A glutamate stands out in this site on a type II toxin-antitoxin system VapC family toxin from Methanomicrobiales: it borders a hydrophobic patch between helices, and two lysines of the starting nanobody form salt bridges with it. Every structure and every verdict on binding below comes from computation, not experiment.

Target sequence: MVVLDTSFLIDLIKKDKRAMVKLLALEEDNEMICTTIVNVLELFKGAYRSSQTDKNKRLVEEIISSLILLQIEPGVLDTFGKLSSELLTYGNRIGDFDELIAAICISNNQSIVTRDSHFTRLPGLDVQSY

Starting nanobody: QVQLQESGGGLVQAGGSLRLSCAASGSTSSIKDMGWYRQAPGKEREFVATILLGIIIIYADSVKGRFTISRDNAKNTVYLQMNSLKPEDTAVYYCAVKLRYTPGSRYNERYWGQGTQVTVSS

A model of the two together, with the target as the first chain:
């Protein structure tokens, strides 16, 4: 099972060829694909900032209806606290949303599919580029 | 369980057109992907076209511009409009669907139709 990050989902909506090829490869390998509630929040924020709010909301809703949606479960609490505290200590913060997404991925033992190089710096997180 | 019924195959001359249909029945509310694959004699089954996650349309390079995939969500039916057919398009065409995950079960399985023969003569 793999987690689709916000950047990947946006690239799918924009019909980016590399994202579409990656999605096809994941589906051909019978990978179960998911995203997190935090990624959905980012996508909804983006839709409401766009000039085509209703259209972009419908696209997001269609995509996420086909994905497993990972929630913020109690097992995320310690993972997020440790990760965020460690990143702050070494001056390597990547932002609260990205740190929370990473904590959800780590606590579920899932890799992430993203263009964001920030995730490659996190110990215990396997990152797939496209 | 999902059952797939394919139709629209047949014999056609090069340059002609066919429209394939695949109607899904059974547990269709859990379908997330619908698409088409093909297998020529002595070759491996190959990807043709798919609709992933309900909205992401992808074509194989060999059919891009000639084939059009579409879906009628109300009928749980996927179509493949095949134009400018070539002898190289001769194959058994298979409909395939993939299911959403549902809690308590692992319905991320792919289901195949029995196939429909498409033969393109020169």
């Amino acid at each position: 099972m793999v987690v689709l990050d916000t950047s990947f989902l946006i690239d799918l909506i924009k019909k980016d060829k590399r994202a579409m090829v990656k999605l096809l490869a994941l589906e051909e390998d019978n990978e179960m694909i998911c995203t997190t509630i935090v990624n959905v929040l980012e996508l909804f924020k983006g839709a409401y900032r766009s000039s085509q709010t209703d259209k972009n909301k419908r696209l997001v809703e269609e995509i996420i209806s086909s994905l497993i949606l990972l929630q913020i479960e109690p097992g995320v609490l310690d993972t997020f606290g440790k990760l965020s505290s460690e990143l702050l200590t070494y001056g390597n913060r990547i932002g609260d949303f990205d740190e929370l997404i990473a904590a959800i991925c780590i606590s579920n033992n899932q890799s992430i599919v993203t263009r964001d190089s920030h995730f490659t710096r996190l110990p215990g997180l396997d990152v797939q580029s496209y | 369980q999902v059952q797939l019924q394919e139709s629209g195959g047949g014999l056609v001359q090069a340059g002609g057109s066919l429209r394939l249909s695949c109607a899904a029945s059974g547990s269709t509310s859990s379908i997330k992907d619908m698409g088409w694959y093909r297998q020529a004699p002595g070759k491996e089954r190959e990807f043709v076209a798919t609709i992933l996650l309900g909205i992401i349309i992808i074509y194989a390079d060999s059919v891009k511009g000639r084939f059009t995939i579409s879906r009628d969500n109300a009928k749980n039916t996927v179509y493949l409009q095949m134009n400018s057919l070539k002898p190289e398009d001769t194959a058994v065409y298979y409909c395939a669907v993939k299911l959403r995950y549902t809690p308590g079960s692992r319905y991320n399985e792919r289901y195949w139709g029995q196939g429909t023969q498409v033969t393109v003569s020169s």

Numbering is sequential along each chain rather than by an antibody scheme. The glutamate is target Glu27, paired with binder Lys32 and Lys98. The nanobody's CDR2 loop covers the hydrophobic patch, while CDR3 extends toward target Met32 and Ile68. Each mutant is built on and compared with the reference, the best design so far.

I58Y+K98P+R100Y is predicted to bind far worse than the starting design. It replaces CDR2 Ile58, which lies against target Met20 and Leu24, and two CDR3 residues: Lys98, paired with target Glu27, and Arg100, hydrogen-bonded to the backbone of target Ser65. No reliable pose emerges, though lost charge and a proline-constrained loop are plausible causes.

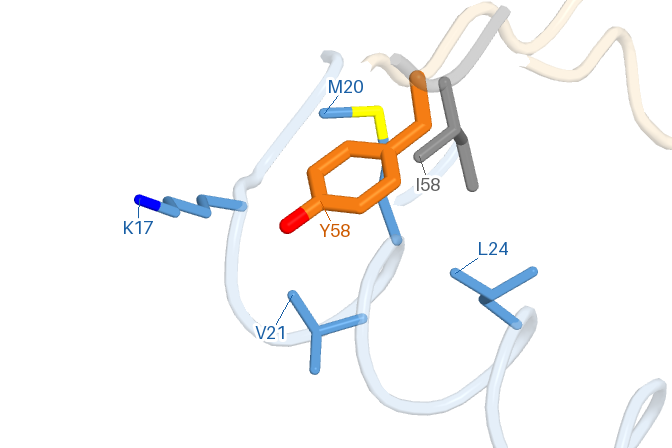
I58Y beside target Met20 and Leu24, with the old side chain gray, the new one orange and target residues blue. Only one of the repeated predictions is pictured each time, with dashes for its possible hydrogen bonds; the text follows the consensus of the predictions, so the two can differ.

With I56K+I58K+Y101R, predicted affinity decreases sharply. The two CDR2 isoleucines cover target Leu12, Met20, Leu23 and Leu24, and CDR3 Tyr101 rests on target Met32 and Ile68. The mutant cannot be placed with confidence, perhaps because all three swaps offer charge to nonpolar surfaces.

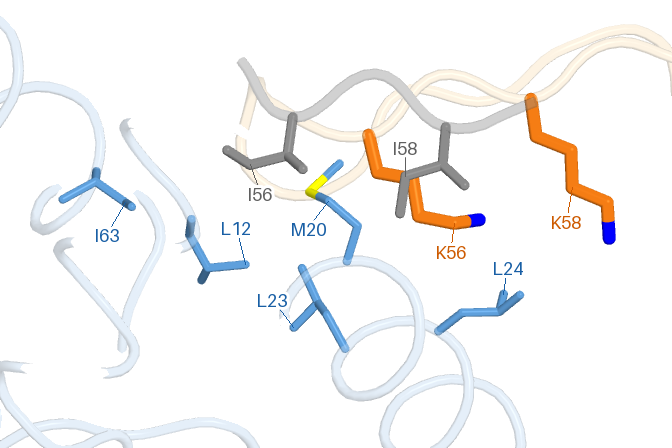
I56K and I58K near target Leu12, Met20, Leu23 and Leu24.

D33E+L52Y+I56P is predicted to weaken binding greatly. CDR1 position 33 stays acidic despite its proximity to target Glu27, while CDR2 gives up two aliphatic residues that touch target Leu23. Tyrosine may crowd the interface and proline distort the loop, but the pose is too uncertain to tell.

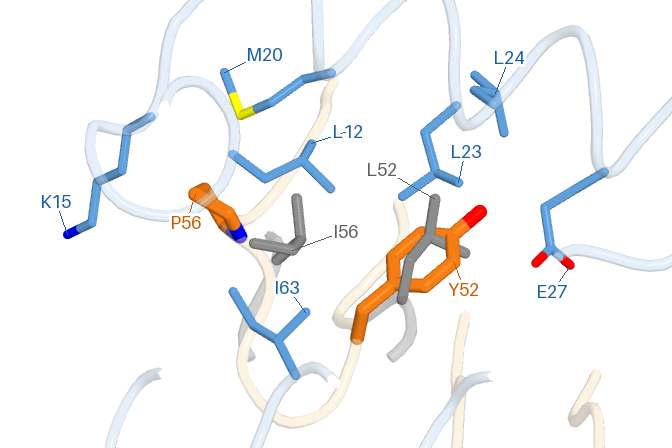
I56P and L52Y with target Leu12, Met20, Leu23 and Glu27.

The modelled interaction gets much weaker with I55F+I58W+R100S. Bulky rings replace the CDR2 isoleucines facing target Leu59 and Ile63 (position 55) and Met20 and Leu24 (position 58), and serine replaces the arginine that reaches target Ser65. Without a dependable pose, the cause stays unresolved.

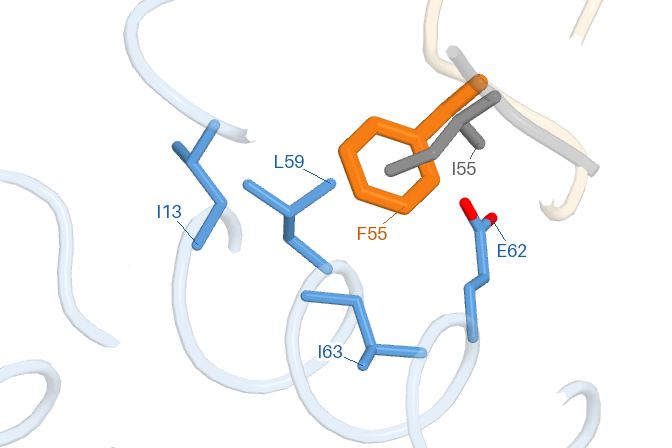
I55F among target Ile13, Leu59, Glu62 and Ile63.

For K32R+L53F+I55L, predicted binding is greatly reduced. CDR1 Arg32 preserves the salt bridge to target Glu27, but binder Phe53 loses target Ile33, and binder Leu55 retains only target Ile63. Their neighbours Leu52 and Ile56 also shed contacts, suggesting that CDR2 depends on shape as well as hydrophobicity.

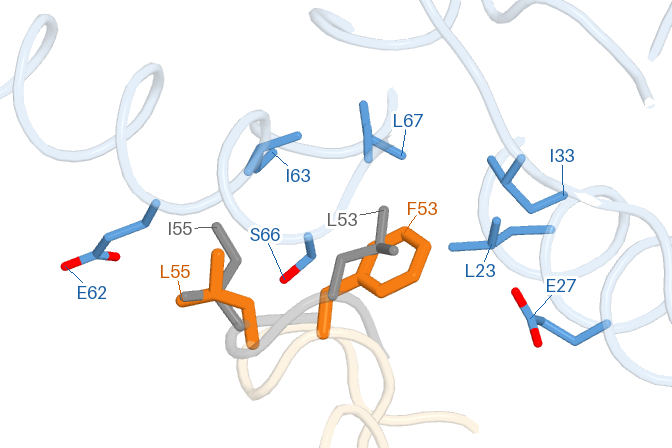
L53F and I55L with target Leu23, Ile63, Ser66 and Leu67.

G54A+Y101R+R106Y is predicted to bind worse. CDR2 Ala54 settles against target Glu62, and CDR3 Tyr106 reaches target Met32, where arginine had no lasting partner. These gains apparently fail to offset position 101, which leaves target Met32 and Ile68 on becoming charged.

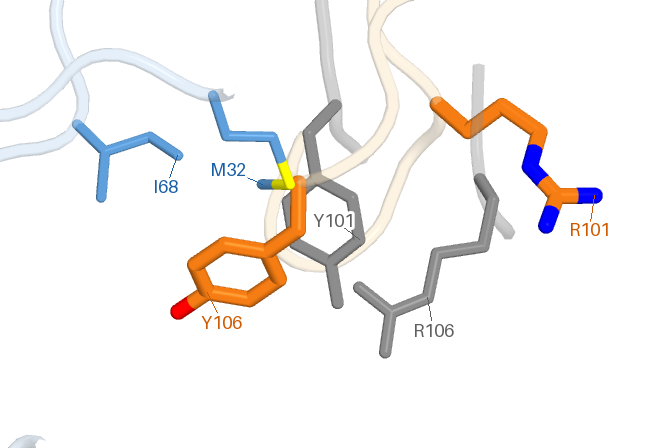
Y101R and R106Y near target Met32 and Ile68, with the old binder overlaid on the new pose.

Predicted affinity decreases steeply with L53V+I57S+Y101D. Binder Ile57 only grazes target Met20, but binder Leu53 nestles among target Leu23, Ile33, Ser66 and Leu67. Valine may underfill that space, and Asp101 seems ill suited to the tyrosine's nonpolar site, although no trustworthy pose confirms either idea.

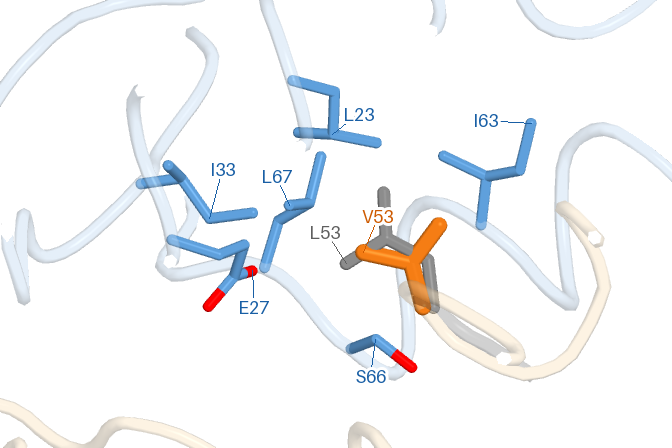
L53V amid target Leu23, Ile33, Ser66 and Leu67.

D33N+L52I+I55F is predicted to weaken binding. Binder Asn33 replaces a like-charge encounter with a hydrogen bond to target Glu27, and Ile52 keeps the leucine's partners. Binder Phe55 touches target Glu62 and Ile63 but misses Leu59, so a poorer CDR2 fit may outweigh the polar gain.

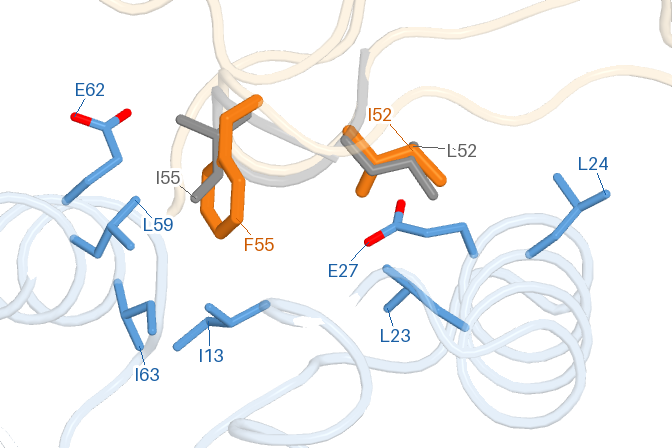
L52I and I55F with target Leu23, Leu24, Glu62 and Ile63.

With K32L+I56Y+R110F, the modelled interaction gets far weaker. Binder Tyr56 gains a hydrogen bond to the backbone of target Leu12, but Leu32 in CDR1 and Phe110 in CDR3 forfeit the salt bridges to target Glu27 and Glu28. Uncompensated acids and looser CDR2 packing probably both contribute.

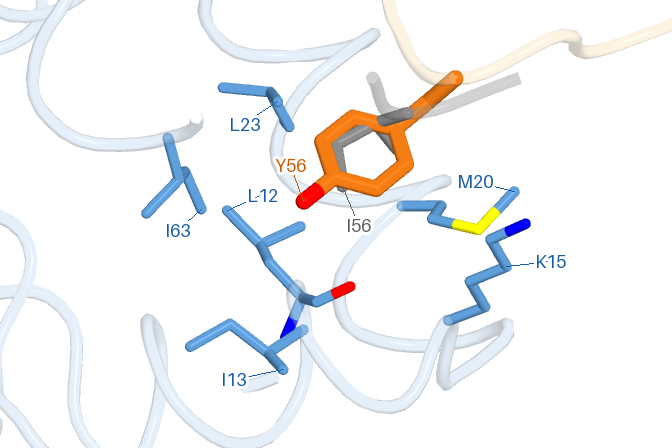
I56Y beside target Leu12, Lys15 and Met20.

For K32R+I55F+R106L, predicted affinity increases, and this mutant becomes the reference. Binder Arg32 keeps its salt bridge and adds a hydrogen bond to the backbone of target Ser66. Binder Phe55 reaches target Ile13 alongside Leu59 and Ile63, binder Leu106 finds target Met32, and the unchanged Arg100 now pairs with target Glu62. Since I55F also appears in two poorer mutants, its value may depend on the accompanying swaps.

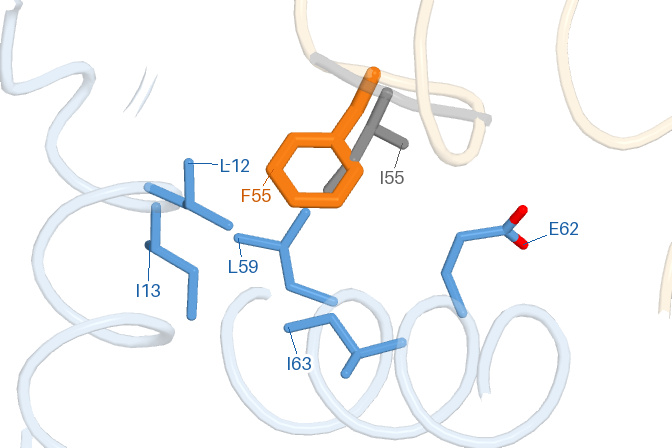
I55F with target Ile13, Leu59 and Ile63.

L53R+R100H+Y101I is predicted to bind much worse. Binder Arg53 gains a salt bridge to target Glu27 but abandons target Leu23. In CDR3, His100 loses the bridge to target Glu62, and Ile101 the hydrogen bond to the backbone of target Ile33. The new ion pair seems poor compensation.

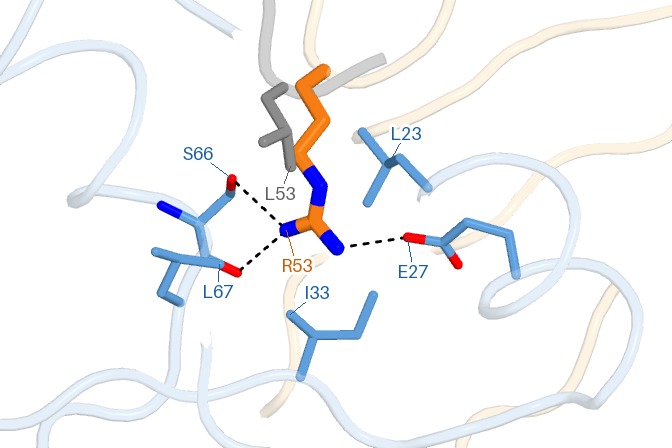
L53R near target Leu23, Glu27 and Ser66.

D33N+Y101P+T102S is predicted to bind better, and all three swaps enter the reference. Binder Asn33 again hydrogen-bonds to target Glu27, presumably relieving repulsion. In CDR3, Pro101 sits against target Ser66, Leu67 and Ile68, while Tyr107 takes over the former tyrosine's packing on target Met32 and Ile33. Binder Ser102 has no persistent partner, and no single swap can be credited.

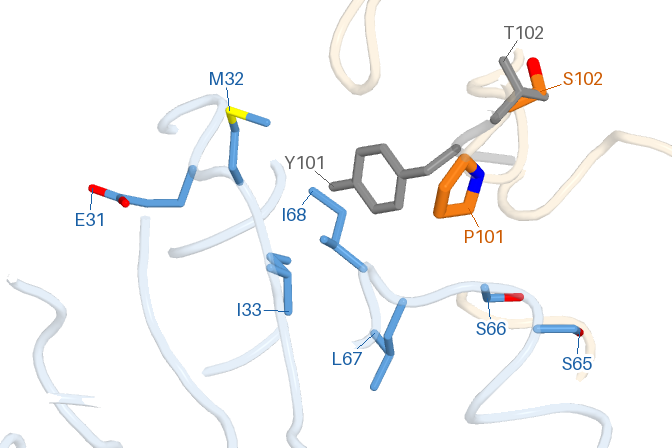
Y101P and T102S with target Met32, Ser66, Leu67 and Ile68.

Predicted binding is strongly reduced by R32Q+N33T+Y107D. Binder Thr33 maintains the hydrogen bond to target Glu27, but Gln32 in the same loop cannot form the salt bridge. Binder Asp107 loses the tyrosine's backbone hydrogen bonds and its hold on target Met32, Ile33 and Ile68, a surface unlikely to welcome a carboxylate.

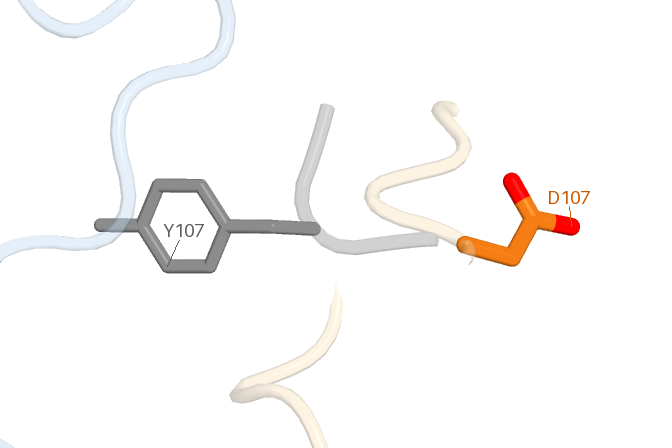
Y107D, with the old binder overlaid on the new pose and no target residue near enough to draw.

N33H+I56M+Y107N is predicted to weaken binding substantially. Binder His33 still bonds to target Glu27 and binder Met56 adds target Leu23, but Asn107 in CDR3 disengages. A second large decline without Tyr107 suggests that its ring matters, though CDR2 also loses contacts with target Ile13 and Glu27.

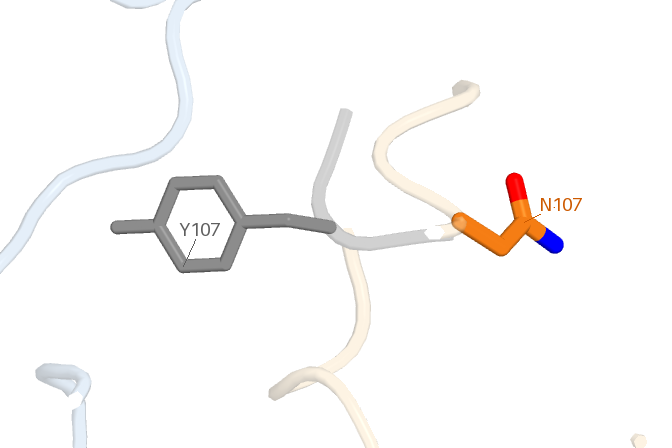
Y107N, with the old binder superposed on the new pose and no target residue within drawing range.

With L52G+I58L+N108L, predicted affinity decreases markedly. Glycine removes the CDR2 side chain that meets target Leu23, Leu24 and Glu27, and position 58 changes shape. CDR3 Asn108, hydrogen-bonded to the backbone of target Asn30 and Glu31, becomes nonpolar. No credible pose remains to separate these effects.

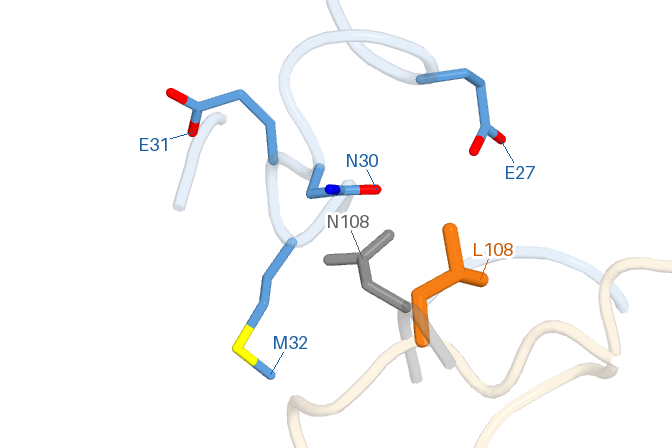
N108L near target Asn30 and Glu31, with the mutant overlaid on the reference pose.

R32H+T50Q+G54R makes the modelled interaction much weaker. Binder His32 loses the salt bridge to target Glu27, and position 50 in CDR2 stays peripheral. Binder Arg54 pairs with target Glu62, which glycine hardly reached, but binder Arg100 loses that same partner, so the bridge appears merely to change hands.

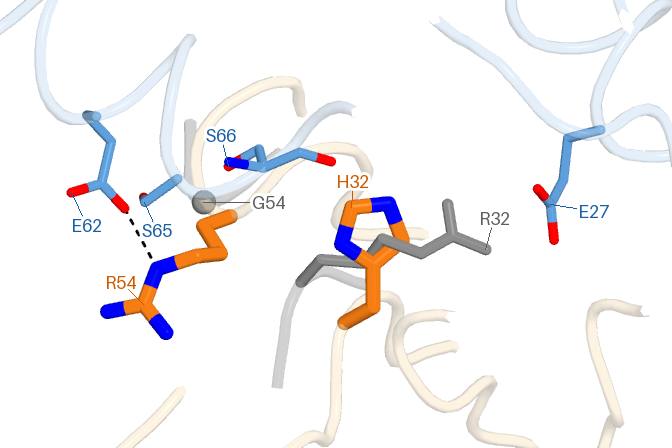
R32H and G54R with target Glu27, Glu62 and Ser66.

R32D+R100H+N108D is predicted to bind far worse. It removes the arginines paired with target Glu27 and Glu62 and brings two carboxylates toward an already acidic surface. Repulsion is a reasonable inference, although the mutant's placement is uncertain.

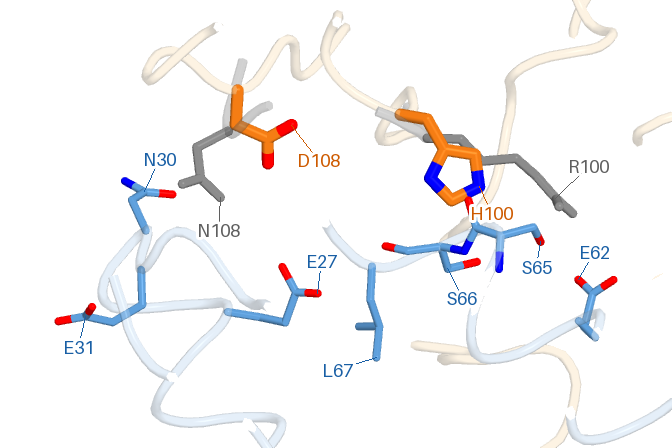
N108D and R100H near target Asn30, Glu31, Glu62 and Ser65, with the mutant overlaid on the reference pose.

For R32P+G54V+I56V, predicted binding is reduced. In CDR2, Val54 only brushes the target, while Val56 keeps target Leu12 and Met20 and adds Leu23. The likelier costs are the salt bridges lost at binder positions 32 and 100, and the withdrawal of binder Tyr107 from packing on target Met32 and Ile33.

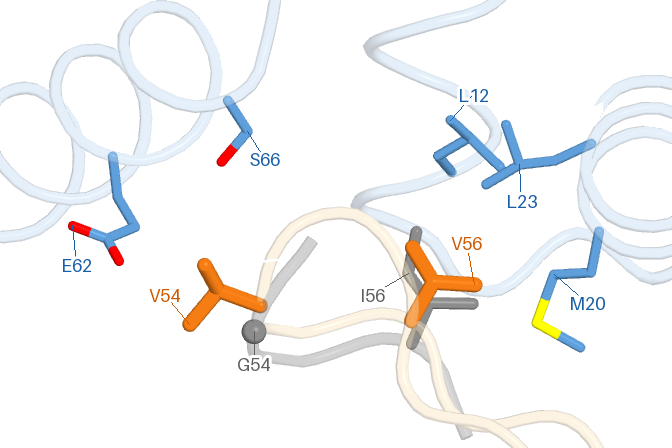
I56V and G54V with target Leu12, Met20, Leu23 and Glu62.

The best design therefore carries K32R+D33N+I55F+Y101P+T102S+R106L. It is predicted to bind far better than the starting nanobody, and its interface is modelled with confidence.

Final nanobody: QVQLQESGGGLVQAGGSLRLSCAASGSTSSIRNMGWYRQAPGKEREFVATILLGFIIIYADSVKGRFTISRDNAKNTVYLQMNSLKPEDTAVYYCAVKLRPSPGSLYNERYWGQGTQVTVSS

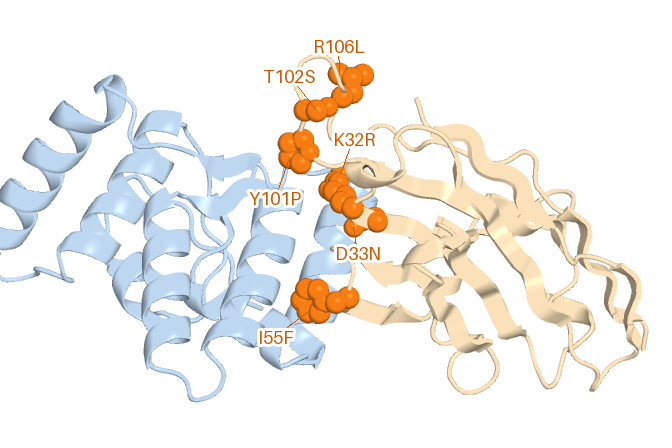
The final complex, with the target pale blue, the binder pale orange and side chains that differ from the start as orange spheres.

Because swaps always come in threes, preferences at single positions remain inferences. The predictions favor a closely fitted hydrophobic CDR2: Leu52, Leu53, Ile56 and Ile58 over the patch around target Met20, Leu23 and Leu24, and Phe55 against target Ile13, Leu59 and Ile63. They also favor a CDR3 tyrosine on target Met32, Ile33 and Ile68, supplied by binder Tyr107 when position 101 is proline.

Around this core, the favored binder answers acids with bases: its Arg32 and Lys98 meet target Glu27, its Arg110 target Glu28, and its Arg100 target Glu62, with neutral hydrogen-bonding asparagines at binder positions 33 and 108. The predictions argue against removing those positive charges, adding acids near them, placing charge on the nonpolar patches, or assuming that one hydrophobic side chain can stand in for another in CDR2.